Student: Which residue stands out at this site on dodo, the putative peptidyl-prolyl cis-trans isomerase?

Tutor: A leucine on one of its helices, surrounded by hydrophobic side chains of the starting nanobody. All the structures and binding effects we discuss come from a prediction model, not from laboratory testing.

Student: The target sequence is MPDAEQLPDGWEKRTSRSTGMSYYLNMYTKESQWDQPTEPAKKAGGGSAGGGDAPDEVHCLHLLVKHKGSRRPSSWREANITRTKEEAQLLLEVYRNKIVQQEATFDELARSYSDCSSAKRGGDLGKFGRGQMQAAFEDAAFKLNVNQLSGIVDSDSGLHIILRKA

The starting nanobody is QVQLVESGGGLVQPGGSLRLSCVDSRSDFSKYGTNWYRQAPGKERELVAALLPGQRAFYADSVKGRFTISRDNAKNTVYLQMRDLKPEDTAVYYCNLLDFRKGRLLPWGQGTQVTVSS

Computed backbone of the complex, before any changes:
């Protein structure tokens, strides 16, 4: 019998073809993690934090890809960003896959490709509480468990992926 | 300088099929995302299909189920197989490569015209 009975409902095990490492995808939220889940996958649209009550602060890294529709379509990488939102999504999907498959670290890709000034710190935003970030970003960040990688998050600044460190 | 050359366009009746090709023998396609775009008269260029390294192909909703993107890395060639063509598919089709290391698209080629006459 396949290993499906060993995972709680809503998770899918994936294996990196390049590294052989396993990771786990929440089929509802598209969040990913490397630790084997022990509880059913949480569904989209909930206001609750991941594996427990919402923390007062989180520590996150992020990688931002701006597009021509971003509030400020410029960055340290490009004075005038002309890529479309679809192109930004394609770029970010590749970066996200490299991270989940451990072909590159979040820090490496953020330093090279993030359109945020935090790129020079590997995308590190430090600790922050609620009320300090854009709503869409905050909602996604506070739903993550430690060591979880978000799906693609859409804000006025552009498209993000978020990794919760603490 | 990388030069992408699209080919395979032409005039076709509704319901017909075409296979577009895009070649650049000077590029290592295995390092790039391969994409097809189209631009109809008076409209902005739109993404039609993308094949990203290690991922499933992406298709615009308007072509899903009718178009198939593929590539042959040994020939530095990407293909767009188009079936069940409709008048609204009439456009100039462009391929492009997405350089993930630089986070940029390569320069555009001249494209290939597809005309579906009703």

How do they meet?

Tutor: Numbering sequentially along each chain, with no antibody scheme, that leucine is the target's L90. The binder's L47, A50, L52 and L98 rest against it. Binder Y37 hydrogen-bonds to target E87, while CDR3 reaches target R77, Y95 and Y113. Each round alters the best design so far, which we call the template.

Student: Is Y32→E + F100→W predicted to be deleterious to binding?

Tutor: No, it is highly advantageous, and this becomes the template. In CDR3, F100 lay against target V94. W100 spreads across V94, Y95, K98 and Y113, keeping the backbone hydrogen bond to Y95, so the larger ring plausibly fills this patch better. In CDR1, Y32 had no consistent contact, whereas E32 grazes target V94 and K98. The pose shifts too, giving binder R56 a salt bridge to target E93. Neither change can take sole credit.

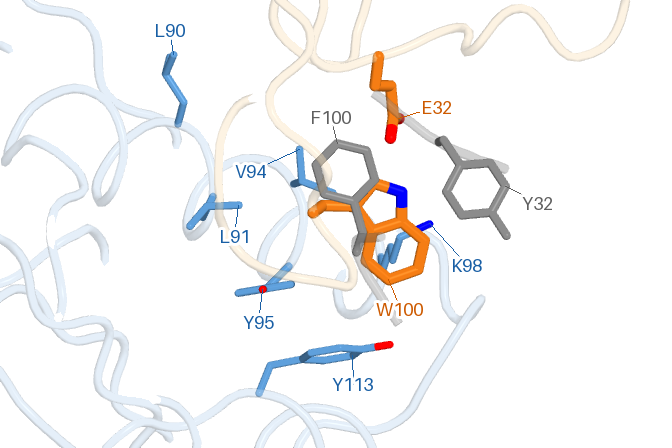
Y32→E + F100→W near target V94, Y95, K98 and Y113, with old side chains gray, new ones orange and target residues blue. Throughout, dashed lines are the polar contacts of just the one model drawn; the text follows the consensus of the predictions, so the two can differ.

Student: Would K102→A be expected to help or hurt the interaction?

Tutor: Neither, really, so the template stays. This CDR3 lysine only brushes target R77, E78 and R83, and alanine brushes just R77. The long, charged side chain seems to contribute little in this pose.

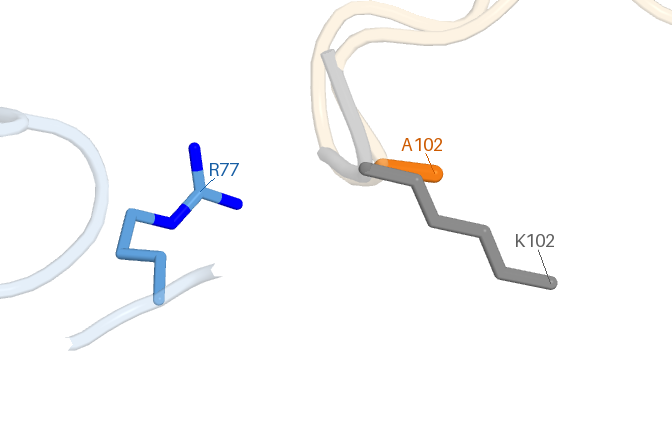
K102→A beside target R77.

Student: In the model, does E32→F tighten or loosen the complex?

Tutor: It loosens it greatly and is dropped. Glutamate's light contact with target V94 and K98 disappears, and phenylalanine finds no lasting replacement. The binder shifts, losing the bridge from its R56 to target E93. An acid may suit the neighborhood of positive K98 better than a ring does.

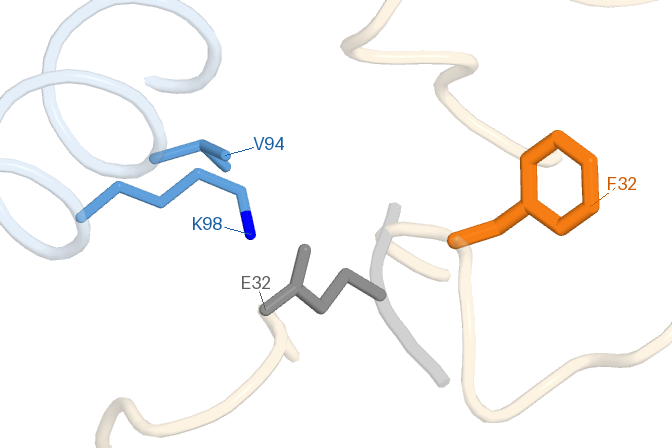
E32→F near target V94 and K98.

Student: Is the R101→K + G103→N variant predicted to bind more tightly than the template?

Tutor: No, less tightly, so we leave it. In CDR3, R101 made a backbone hydrogen bond to target R77, while K101 only skims R77 and Y113. N103 hydrogen-bonds to target R83, as glycine's backbone already did. The pose moves and binder L105 leaves target E87. The pair apparently gives up more than it gains.

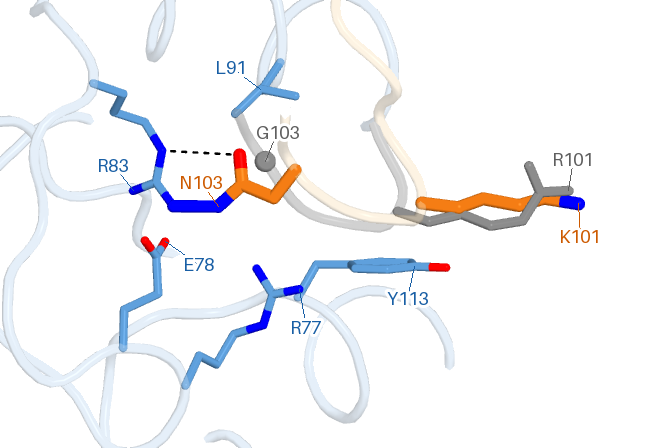
R101→K + G103→N near target R77, R83 and Y113.

Student: Is N35→H deleterious in the predictions?

Tutor: Yes, and the template stands. N35, in CDR1, hardly reaches target L90. Histidine presses against it, and the pose shifts. The bigger side chain may nudge the binder out of position, so more contact need not mean a better fit.

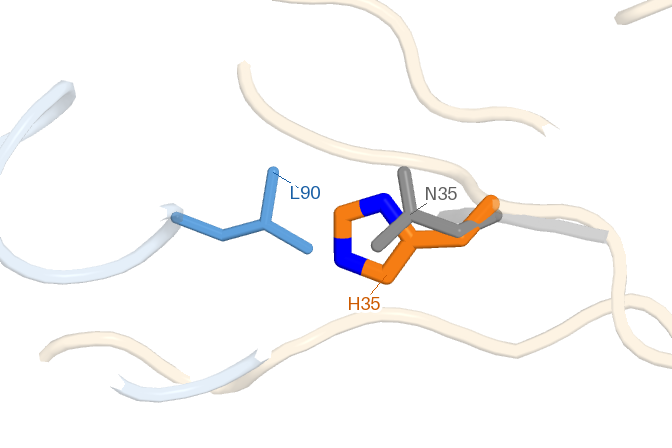
N35→H beside target L90.

Student: Would N35→V + L52→H help or hurt the modelled interaction?

Tutor: Hurt, badly, and both are discarded. V35 merely grazes target L90, as asparagine did. In CDR2, L52 rested on target E93, but H52 sits on V94. As the binder moves, its P53 leaves target N97 and its R56 loses the bridge to E93. A polar ring may seat CDR2 poorly, though valine could share the blame.

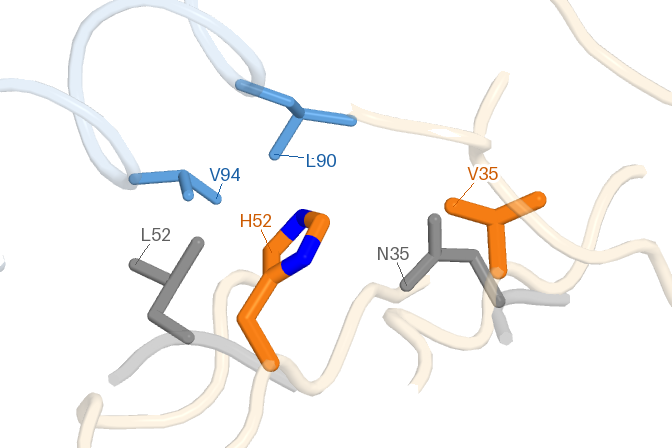
N35→V + L52→H near target L90 and V94, with the old binder laid onto the new pose.

Student: Does E32→P + P53→R tighten or loosen the computed complex?

Tutor: It loosens it severely, so the template remains. E32 lightly touched target V94 and K98, and P53, in CDR2, lay against E93 and N97. The model cannot place the variant reliably, so its contacts are unknown. Adding a proline to one loop and removing one from another could distort both.

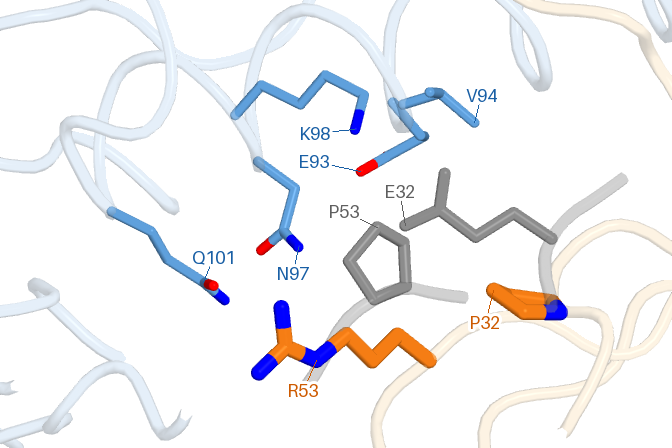
E32→P + P53→R near target E93, V94, N97 and K98.

Student: Should the D99→N + G103→E + L105→F variant bind more tightly than the template?

Tutor: Yes, it is predicted to, and these CDR3 changes all carry forward. G103 offered a backbone hydrogen bond to target R83. E103 forms salt bridges with R77 and R83, hydrogen-bonds to Y95 and rests against L91 and Y113. F105 keeps leucine's contact with target E87 and adds L91. D99 grazed L91, while N99 has no regular partner. An acid between arginines and a ring against leucine both make chemical sense, but the pose shifts and this round cannot separate their effects.

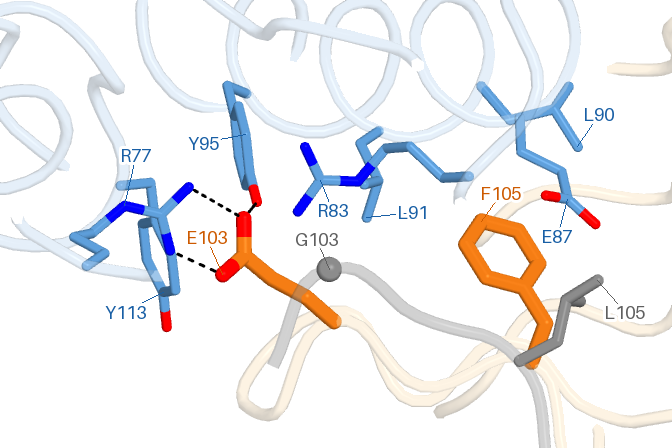
G103→E and L105→F near target R77, R83, E87, L91, Y95 and Y113.

Student: Is L52→I + L98→R expected to be deleterious?

Tutor: Yes, strongly, and it goes no further. Binder L52 lay on target L90 and E93, while L98, in CDR3, brushed L90, L91 and V94. No dependable pose emerges for the variant. Putting a charge against that hydrophobic patch is a plausible cause, although isoleucine's different branching could matter too.

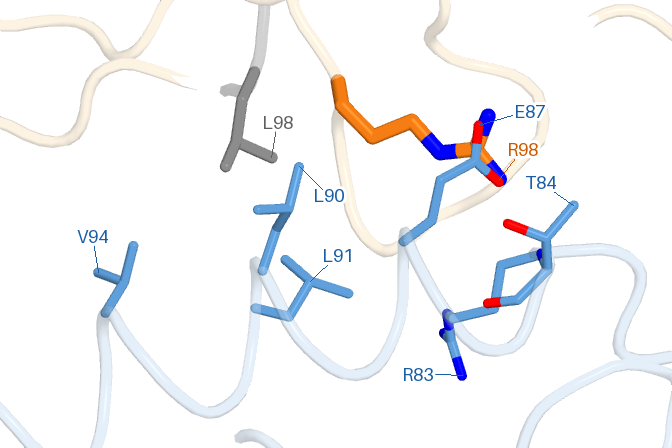
L98→R near target L90, L91 and V94, with the variant laid onto the earlier design's pose.

Student: Would F105→L help or hurt, according to the model?

Tutor: Hurt, by a wide margin, so phenylalanine stays. Its ring covered target E87 and L91, whereas leucine scarcely reaches E87. Binder L98 picks up L91, apparently without making up the loss. This lone reversal suggests that F105 contributes to the previous gain.

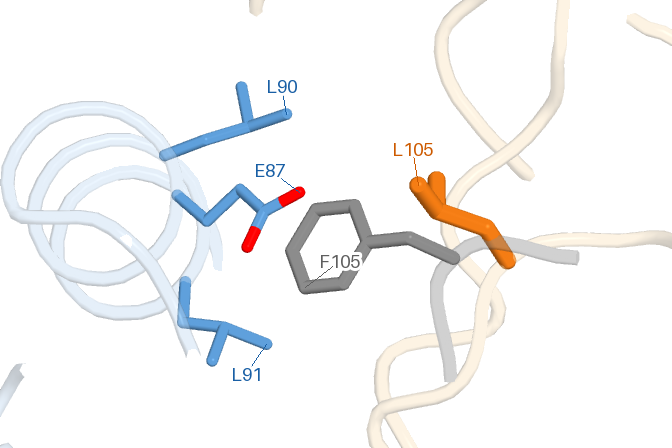
F105→L near target E87, L90 and L91.

Student: In the model, does G54→D tighten or loosen the complex?

Tutor: It tightens it, giving a new template. This CDR2 glycine had no stable contact. Aspartate rests against target N97 and hydrogen-bonds to it, and binder F58 gains contact with target E93. A short hydrogen-bond acceptor seems well matched to the asparagine's amide.

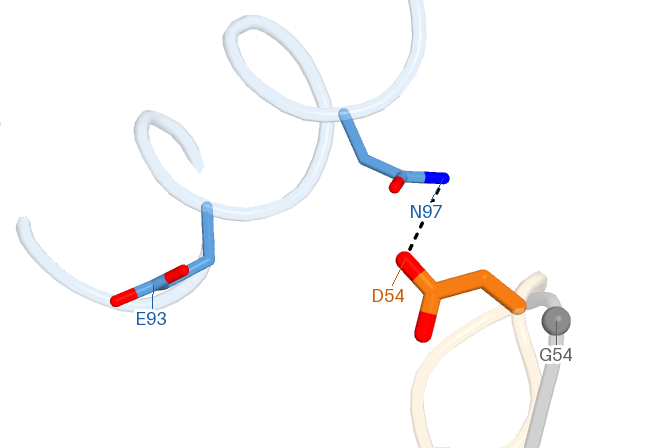
G54→D near target E93 and N97.

Student: On this template, is the F105→L variant predicted to bind more tightly?

Tutor: No, far less tightly, and we keep F105. Here the ring has no persistent target contact, and leucine just grazes E87, so local contacts do not explain the drop. Elsewhere, hydrogen bonds vanish from binder Y37 to target E87, D54 to N97, and R56 to the E93 backbone. The ring may support the interface indirectly.

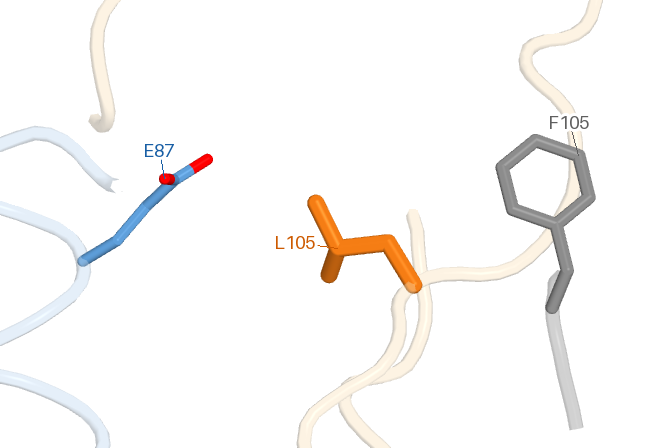
F105→L beside target E87, with the old binder laid onto the new pose.

Student: Is D28→I + K102→R deleterious to predicted binding?

Tutor: Yes, very, so the template holds. Position 28, in CDR1, makes no sustained contact with either side chain. K102 now lies against target R77 and Y113 and hydrogen-bonds to the Y113 backbone, despite the like charges of nearby R77 and R83. R102 loses those contacts. That might be the cost, but isoleucine could also disturb its own loop.

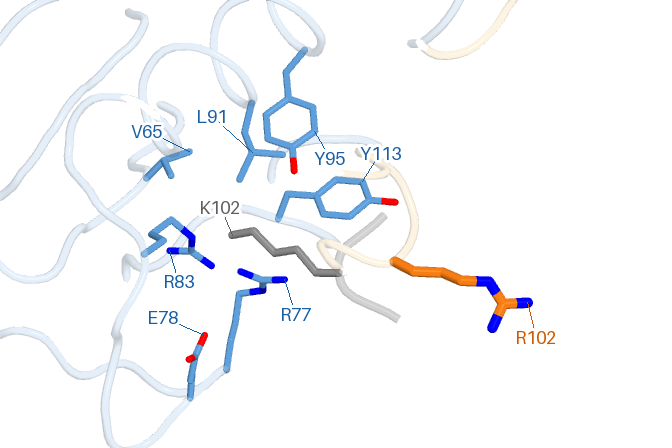
K102→R near target R77, R83 and Y113.

Student: Would A50→V + R56→N + R101→K be expected to help or hurt?

Tutor: Hurt, heavily, and none is kept. In CDR2, A50 sat against target L90, and R56 held E93 through a salt bridge and a hydrogen bond to its backbone. R101 only skimmed target R77 and Y113. The variant's placement is uncertain. Valine may crowd L90, and asparagine cannot form that salt bridge, but no change is tested alone.

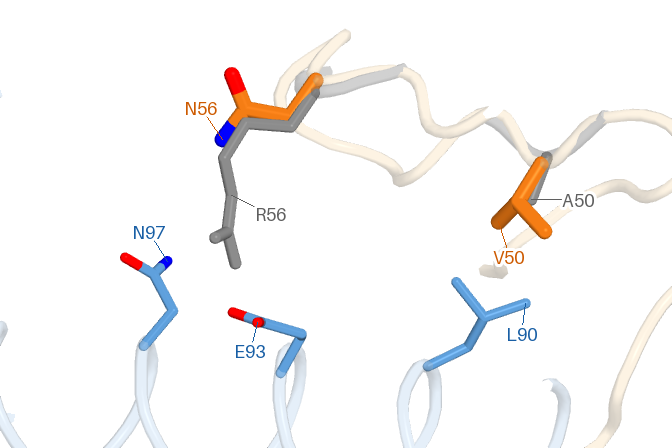
A50→V and R56→N near target L90, E93 and N97, with the variant laid onto the earlier design's pose.

Student: Does L52→P + F58→M tighten or loosen the modelled complex?

Tutor: It loosens it sharply and is set aside. Both original CDR2 residues rested on target L90, with F58 also against E93. The model finds no trustworthy arrangement for the variant. Proline may bend the loop, while methionine gives up a broad, rigid ring.

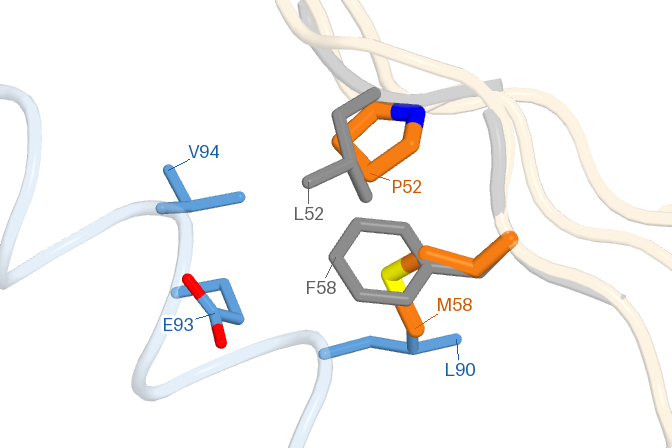
L52→P + F58→M near target L90, E93 and V94, with the variant laid onto the earlier design's pose.

Student: Does the K31→E + K102→R + E103→G variant bind more tightly than the template in the predictions?

Tutor: No, about as tightly, so the template is unchanged. Position 31, in CDR1, has no regular contact either way. R102 gives up lysine's hold on target R77 and Y113, merely brushing R77. E103 no longer has steady partners in this template, and glycine restores the backbone hydrogen bond to target R83. Binder R101 gains a backbone hydrogen bond to target R77, and binder R104 a salt bridge to E78. These may offset the losses, so neither K102 nor E103 looks indispensable.

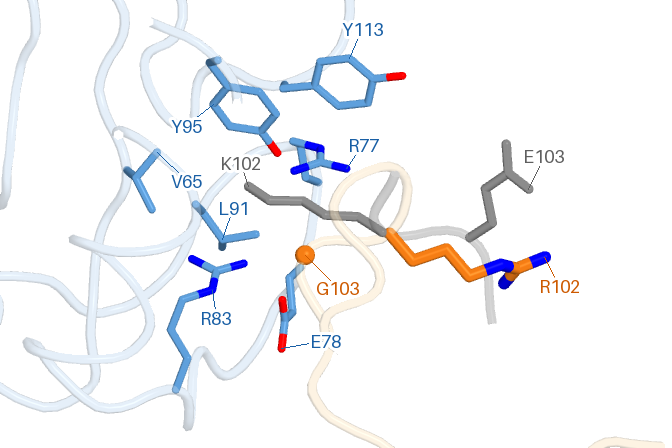
K102→R and E103→G near target R77, E78, R83 and Y113.

Student: Which design comes out best overall?

Tutor: The one carrying Y32→E + G54→D + D99→N + F100→W + G103→E + L105→F. It is predicted to bind far better than the start, with a confidently modelled interface. Its sequence is QVQLVESGGGLVQPGGSLRLSCVDSRSDFSKEGTNWYRQAPGKERELVAALLPDQRAFYADSVKGRFTISRDNAKNTVYLQMRDLKPEDTAVYYCNLLNWRKERFLPWGQGTQVTVSS

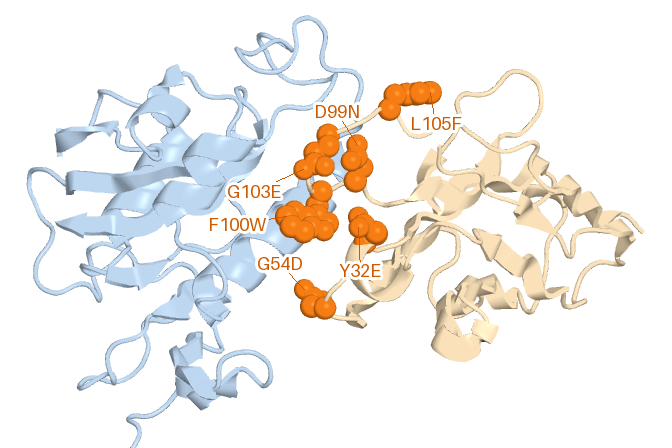
The whole final complex, with the target pale blue, the binder pale orange and side chains that differ from the start as orange spheres.

Student: So what does this target want from a binder?

Tutor: The predictions favor hydrophobic cover for target L90, supplied by binder L47, A50, L52 and F58, and a large aromatic at binder position 100 against V94, Y95, K98 and Y113. Around these, they favor matched polar partners: binder Y37 for target E87, E44 for K68, D54 for N97 and R56 for E93. They also prefer glutamate to phenylalanine at binder position 32, and phenylalanine to leucine at 105, even where direct contact is faint or absent. Binder positions 102 and 103 appear more negotiable, depending on the accompanying changes.

They disfavor histidine at binder position 35. With less certainty, since these changes come in combinations, they also argue against a charge at 98, replacing L52 or R56, and adding or removing prolines in CDR1 and CDR2.